User: How does a nanobody grip a helical surface where greasy side chains lie among charged and polar ones? The target is a TubC N-terminal docking domain-containing protein from Planctomycetia.

Target sequence: MTARELLDELDRLRVRIVVEGGNTILRPEKGSNVAARMKQLEPDLARHRSELLELAGSDRWDQGWAVRRMAAADAAVAASGVPGTDPEVQAAVEQVLACHAERDRGGLEEWCQVIEQVVRDPKRRRRP

Starting nanobody: EVQLVESGGGLVQAGGSLRLSCVASGITISNNFMAWYRQPPGNERDWVATIHKGETEYADSVKGRFTVSRDNAKNTLYLQMNSLEPEDTATYYCWDFRGRIWGQGTLVTVSS

This is the structural model for those sequences.
Amino acid sequence: MTARELLDELDRLRVRIVVEGGNTILRPEKGSNVAARMKQLEPDLARHRSELLELAGSDRWDQGWAVRRMAAADAAVAASGVPGTDPEVQAAVEQVLACHAERDRGGLEEWCQVIEQVVRDPKRRRRP
Amino acid sequence: EVQLVESGGGLVQAGGSLRLSCVASGITISNNFMAWYRQPPGNERDWVATIHKGETEYADSVKGRFTVSRDNAKNTLYLQMNSLEPEDTATYYCWDFRGRIWGQGTLVTVSS
């Protein structure tokens, strides 16, 4: 079952995808009887977790989280002494913005981590 | 040269209103991810409001009282602040994520 097909099945079952504390939670409508079907879907849900987050993320976009996450990465650059004009920092910034435009929570998190890793790299600290 | 300049700060009594402006030069801010932050005296900066393409989001402490907007023709970001409280006292900054640039800030003081 593809991730798109799986998302369509969750919609048919009236199961919402909710992201809480960085975890994905599947919430059936109250009073629905989908437990047996959801158990059958568990292997596909596990296999496609990242792609499901990407496909569903735009519908449940949390701007407050996104802005705080982006500001934390910016603060890491400021604290590091690596210039903000550093080409690898700038490239990662553009990827963060592309992920934001696509409402891609997983990608935004990953690229913010890349910014933080770039500025912690000992090789980067030796650049003029 | 990229520059953000905040203005419109001042002294206001609790319950009052102010409108802050952030004028951008050297970049076009339309559709950019931008935010208002504030730094209370002796504390760290924290976000207040964001705008991206036309969608807005607010920190819980200002929801219903503050409104962010953007005038593309004037290349200016605004923060309308209503029902001001003493806890809103801070230096307010605008921020553009793509440019990774902050303004110099404008001081807002809310007296009781």
């Amino acid at each position: 079952m593809t991730a798109r097909e799986l998302l369509d099945e969750l919609d048919r079952l009236r199961v919402r995808i909710v992201v809480e504390g960085g975890n994905t939670i599947l919430r059936p409508e109250k009073g629905s009887n989908v437990a047996a079907r959801m158990k059958q879907l568990e292997p596909d849900l596990a296999r496609h977790r990242s792609e499901l987050l990407e496909l569903a993320g735009s519908d449940r976009w949390d701007q407050g989280w996104a802005v705080r996450r982006m500001a934390a990465a910016d603060a890491a650059v400021a604290a590091s002494g690596v210039p903000g004009t550093d080409p690898e920092v700038q490239a990662a910034v553009e990827q963060v913005l592309a992920c934001h435009a696509e409402r891609d929570r997983g990608g935004l998190e990953e690229w913010c981590q890349v910014i933080e890793q770039v500025v912690r790299d000992p090789k980067r600290r030796r650049r003029p | 040269e990229v520059q953000l300049v905040e203005s419109g700060g001042g002294l206001v009594q609790a319950g009052g209103s102010l409108r802050l402006s952030c004028v951008a030069s050297g970049i076009t801010i339309s559709n950019n991810f931008m935010a208002w932050y504030r730094q209370p005296p002796g504390n760290e900066r924290d976000w207040v409001a964001t705008i991206h393409k036309g969608e807005t989001e607010y920190a819980d402490s200002v929801k219903g009282r503050f409104t962010v907007s953007r005038d593309n023709a004037k290349n200016t970001l605004y923060l309308q602040m209503n029902s001001l409280e003493p806890e809103d006292t801070a230096t307010y900054y605008c921020w553009d994520f793509r440019g990774r640039i902050w303004g110099q800030g404008t001081l807002v003081t809310v007296s009781s």

Reply: It has to cover the nonpolar patches while leaving nearby polar groups with partners or water. Every structure and binding outcome here is computed, not measured. Numbering runs sequentially along each chain, without an antibody scheme.

User: I'm worried serine in place of the binder's Thr50 might wreck binding. Should I be?

Reply: No, predicted binding is about the same. This CDR2 position trades packing on the target's Val67 for a hydrogen bond to its Gln63, while the binder's Trp95 and Trp102 lose contact with the target's Asp74. With no net gain, the starting design remains the running best.

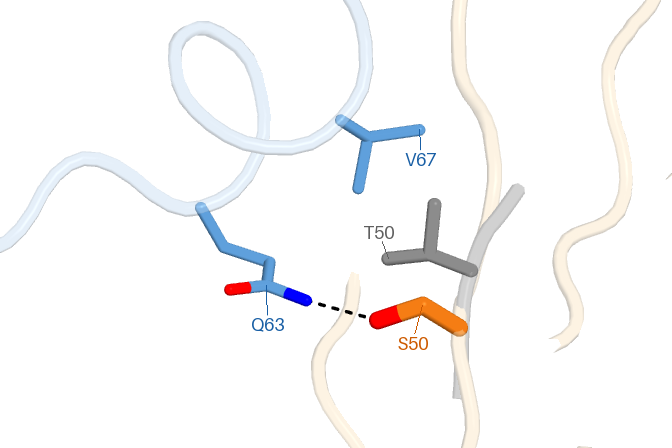
Serine in place of Thr50 near the target's Gln63 and Val67, with the old side chain gray, the new one orange and target residues blue. The close-ups each come from a single predicted structure, whose polar contacts are dashed; the description keeps to bonds found in a majority of the models.

User: Is aspartate in place of Phe33 something I'd regret ordering?

Reply: Probably; predicted binding is far worse. The CDR1 ring lies against the target's Val67, Met70 and His100, and with aspartate no reliable complex emerges. A small, charged group is likely a poor cover for this largely nonpolar patch.

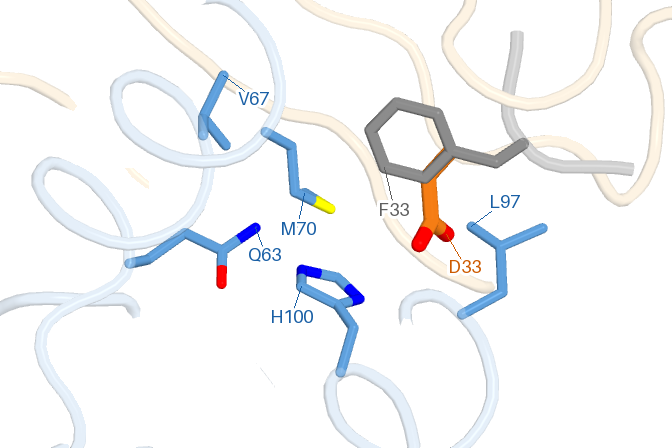
Aspartate in place of Phe33, with the target's Val67, Met70 and His100.

User: Is it true that tyrosine in place of Phe97 would leave binding unaffected?

Reply: Yes, essentially, in the prediction. This CDR3 ring still rests on the target's Met70, Val93, Val96 and Leu97, and now reaches Asp74. The pose shifts, and the binder's Trp95 slips off the target's Met70 and Ala71. The hydroxyl seems tolerated but unrewarded, so phenylalanine stays.

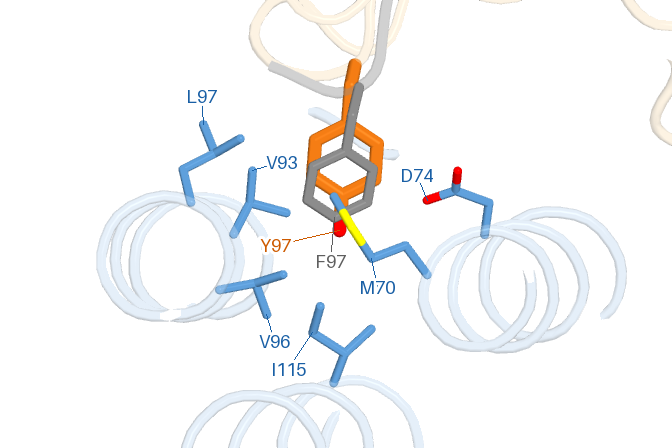
Tyrosine in place of Phe97, with the target's Met70, Asp74, Val93, Val96 and Leu97.

User: Claim: the design with proline in place of Phe33 and the running best bind about equally. True or false?

Reply: False; it is predicted to bind far worse, and no dependable pose is found. Proline's small ring probably cannot span the target's Val67, Met70 and His100, and it also constrains the backbone.

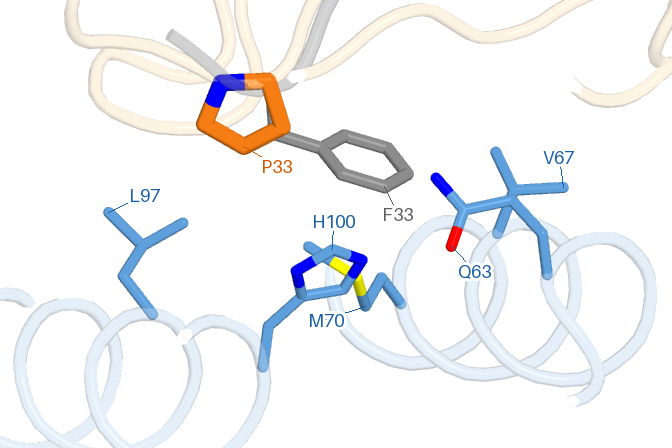
Proline in place of Phe33, overlaid on the earlier pose near the target's Val67, Met70 and His100.

User: Would swapping to the design with glycine in place of Ser30 improve our hit?

Reply: Yes, it is a predicted improvement and becomes the running best. Neither residue at this CDR1 position steadily touches the target, though the binder's His52 gains packing on the target's Leu97. Glycine may let the loop settle differently, but the contacts don't establish why.

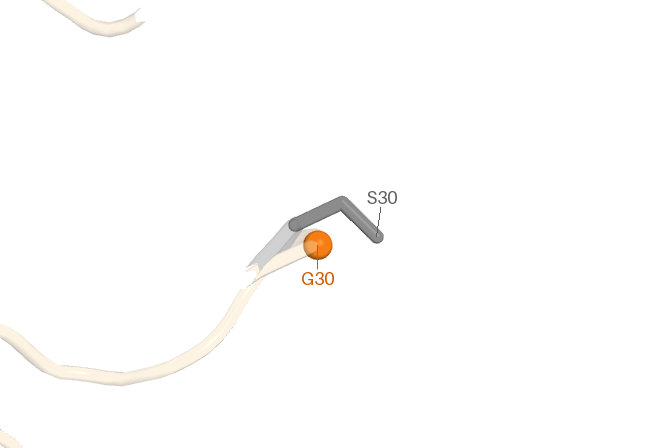
Glycine in place of Ser30, with the old binder overlaid on the new pose and no target residue close enough to draw.

User: What's your best estimate: does valine in place of Trp95 strengthen, weaken or preserve binding?

Reply: It weakens it greatly, by this estimate. The CDR3 tryptophan covers the target's Met70 and Ala71, and both packs against and hydrogen-bonds to Asp74. Valine offers neither the broad face nor the ring NH, which may explain why its placement becomes uncertain.

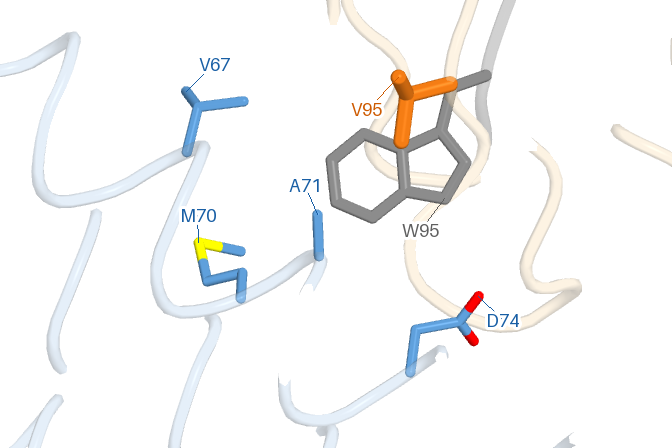
Valine in place of Trp95, with the target's Met70, Ala71 and Asp74.

User: Should I worry that leucine in place of Ile101 might wreck binding?

Reply: No, it seems to leave predicted binding alone. Neither isomer makes lasting contact with the target from this CDR3 position, so there is probably little to gain or lose. Isoleucine stays.

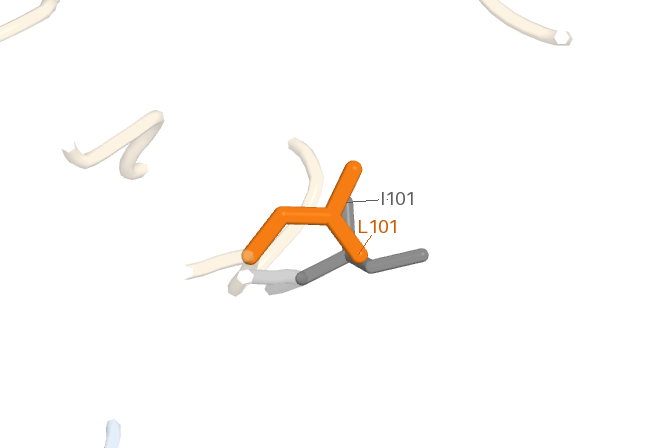
Leucine in place of Ile101, with no target residue close enough to draw.

User: Would I regret ordering asparagine in place of Arg100?

Reply: Probably; computed binding falls sharply. In the running best, this CDR3 arginine lies against the target's Asp74, Val77 and loop residue Gly84. Asparagine yields no trustworthy pose. It may suit that partly nonpolar surface poorly, though the contacts don't settle the cause.

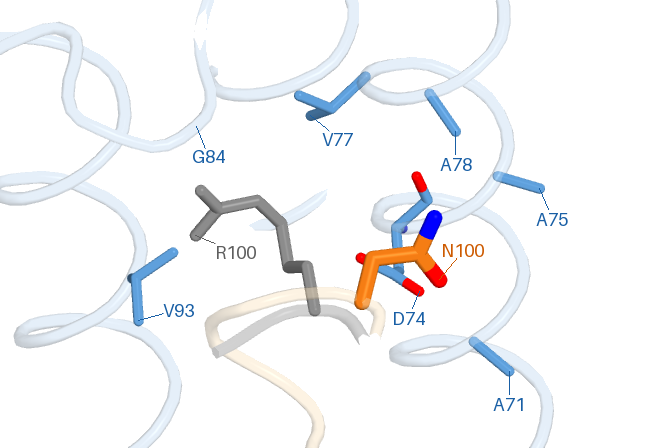
Asparagine in place of Arg100, overlaid on the earlier pose near the target's Asp74, Val77 and Gly84.

User: Would tyrosine in place of Glu55 leave binding unaffected?

Reply: No, predicted binding drops steeply. The CDR2 glutamate forms a salt bridge with Arg103 in a target loop, and the tyrosine design finds no convincing pose. Losing the negative charge, adding bulk or both could be responsible.

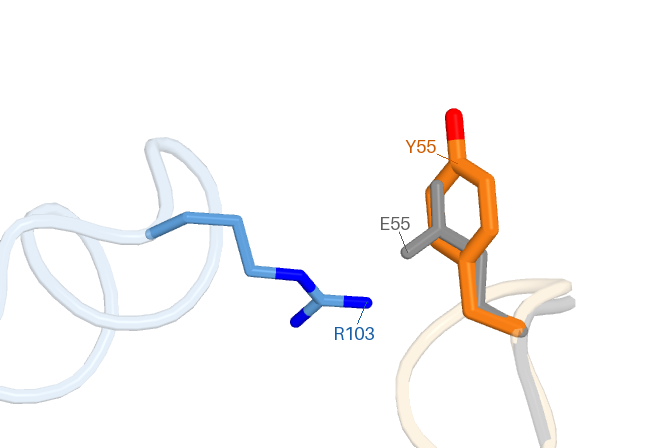
Tyrosine in place of Glu55, overlaid on the earlier pose near the target's Arg103.

User: True or false: the design with asparagine in place of Phe97 binds about as well as the running best.

Reply: False; it is expected to bind far worse, with no clear docking position. The target's Met70, Val93, Val96 and Leu97 form a hydrophobic cluster, which a short polar amide probably cannot fill as the ring does.

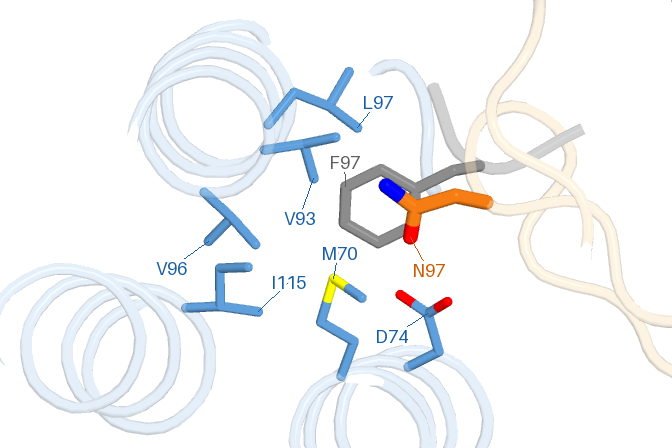
Asparagine in place of Phe97, with the target's Met70, Val93, Val96 and Leu97.

User: Would methionine in place of Phe97 improve our hit?

Reply: No, it is a large predicted setback, without a credible pose against that same cluster. Methionine is hydrophobic but flexible. Since tyrosine is tolerated and asparagine is not, the site appears to want a flat aromatic ring.

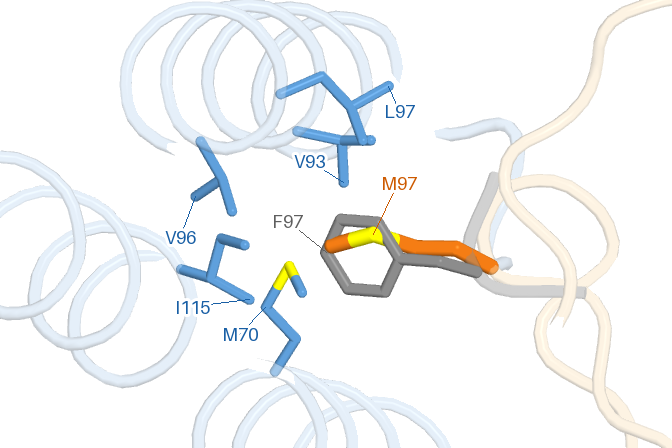
Methionine in place of Phe97, with the target's Met70, Val93, Val96 and Leu97.

User: Does asparagine in place of Arg98 strengthen, weaken or preserve binding?

Reply: It strengthens it greatly, by this estimate, giving a new running best that also keeps Gly30. This CDR3 position gives up a salt bridge with the target's Glu94 and only grazes Leu97, while the binder's Arg100 gains packing on the target's Val89. Exposed salt bridges can be worth little, and the shorter residue may let the loop seat better, though the contacts hardly explain so large a gain.

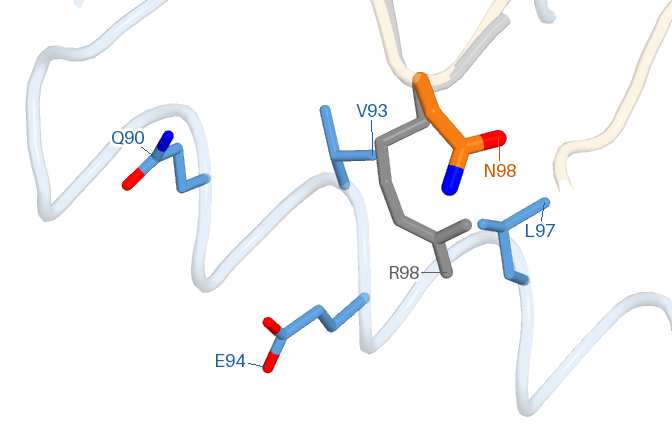
Asparagine in place of Arg98, with the target's Gln90, Glu94 and Leu97.

User: I'm worried threonine in place of Arg100 might wreck binding. Should I be?

Reply: No, modelled binding holds about level, and arginine stays. Threonine keeps packing on the target's Asp74 and Gly84 but loses Val77, Val89 and arginine's hydrogen bond to the Gly84 backbone. A new hydrogen bond from the binder's Asn98 backbone to the target's Gln90 may compensate. Length and charge thus seem dispensable here, although the asparagine design, which still has Arg98, is not a clean comparison.

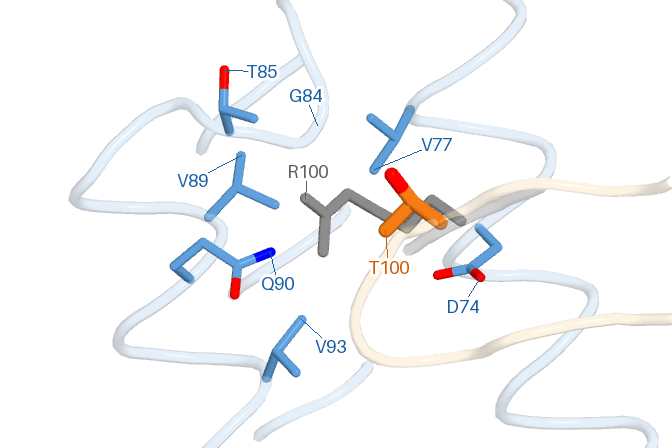
Threonine in place of Arg100, with the target's Asp74, Val77, Gly84, Val89 and Gln90.

User: Is leucine in place of Phe33 an order I'd regret?

Reply: Probably; predicted binding is much worse. Leucine keeps the target's Met70, Leu97 and His100 but misses Val67. Elsewhere, the binder's Thr50 and His52 gain contacts, but its Asp46 loses a salt bridge to the target's Arg68, and its Trp95 and Arg100 lose some packing. The smaller side chain seems to unsettle the wider fit.

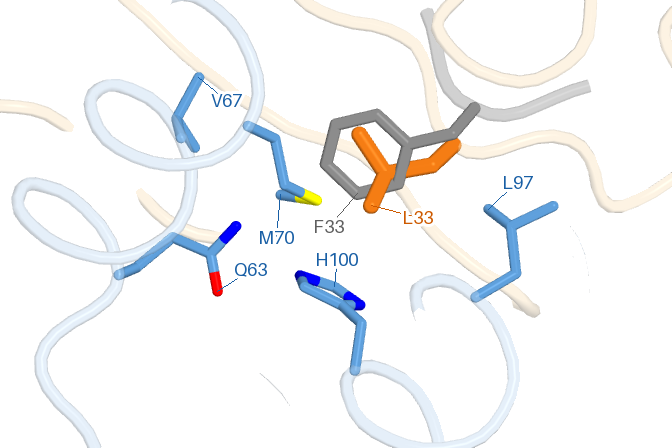
Leucine in place of Phe33, with the target's Val67, Met70, Leu97 and His100.

User: Is it true that arginine in place of Glu57 would leave binding unaffected?

Reply: No, binding is predicted to drop. Both side chains at this CDR2 position pack on the target's Gln63, but glutamate's salt bridge with the target's Arg103 gives way to neighbouring positive charges. Repulsion is the likely cost.

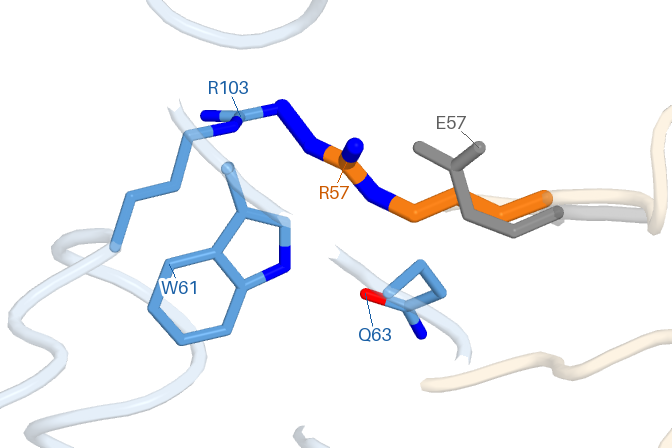
Arginine in place of Glu57, with the target's Gln63 and Arg103.

User: Claim: the design with valine in place of Phe33 matches the running best in binding. True or false?

Reply: False; its predicted binding is far worse, and its pose is unresolved. Valine is probably too short to bridge the target's Val67, Met70, Leu97 and His100. Like aspartate, proline and leucine, it lacks phenylalanine's broad face.

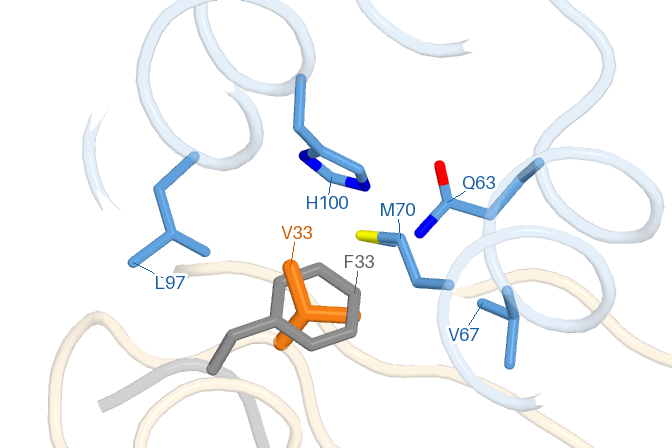
Valine in place of Phe33, with the target's Val67, Met70, Leu97 and His100.

User: Would histidine in place of the binder's Arg100 improve our hit?

Reply: Yes, it is a predicted improvement and becomes the running best. Histidine keeps packing on the target's Val77 and Gly84 and hydrogen-bonds to Asp74 and Gln90, giving up Val89 and the hydrogen bond to Gly84. The binder's Asn98 backbone also bonds to Gln90, while its Tyr37 loses a hydrogen bond to the target's Val67 backbone. The compact ring plausibly combines packing and polar pairing better than the other residues tried here.

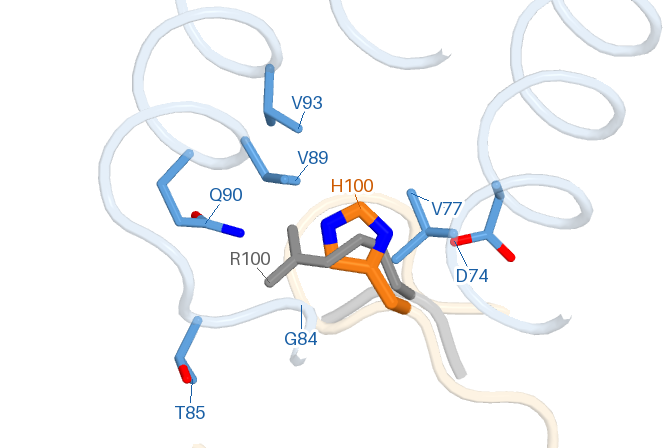
Histidine in place of Arg100, with the target's Asp74, Val77, Gly84 and Gln90.

User: Which design comes out best overall, and what does this target want?

Reply: The best carries Gly30, Asn98 and His100. It is predicted to bind far better than the start, with a confidently modelled interface.

Final sequence: EVQLVESGGGLVQAGGSLRLSCVASGITIGNNFMAWYRQPPGNERDWVATIHKGETEYADSVKGRFTVSRDNAKNTLYLQMNSLEPEDTATYYCWDFNGHIWGQGTLVTVSS

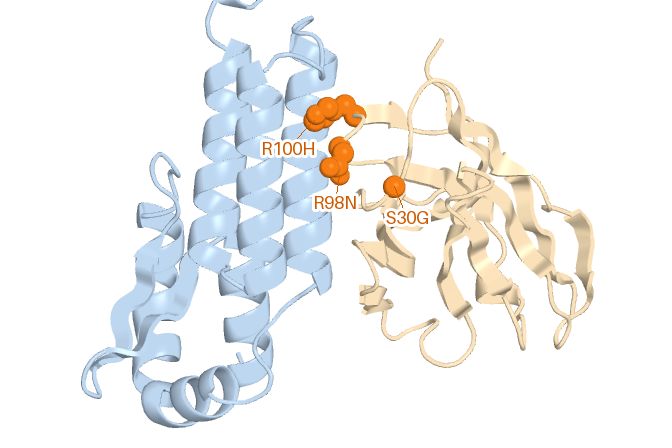
The whole final complex, with the target pale blue, the binder pale orange and side chains that differ from the start as orange spheres.

The predictions favor an aromatic core around the target's Met70: phenylalanine at binder position 33, tryptophan at 95 to pair with the target's Asp74, and phenylalanine or tyrosine at 97 against the target's Val93, Val96 and Leu97. The binder's framework residues Tyr37 and Trp47 cover the target's Val67, and Asp46 pairs with its Arg68, though none is tested by mutation.

Around that core, they favor glutamates at binder positions 55 and 57 near the target's Arg103, asparagine over arginine at 98, histidine at 100 to link the target's Asp74 and Gln90, and glycine at 30. Conservative changes at 50 and 101 make little predicted difference. They argue against non-aromatic replacements in the core, tyrosine at 55, positive charge at 57 and, at least alongside Arg98, asparagine at 100.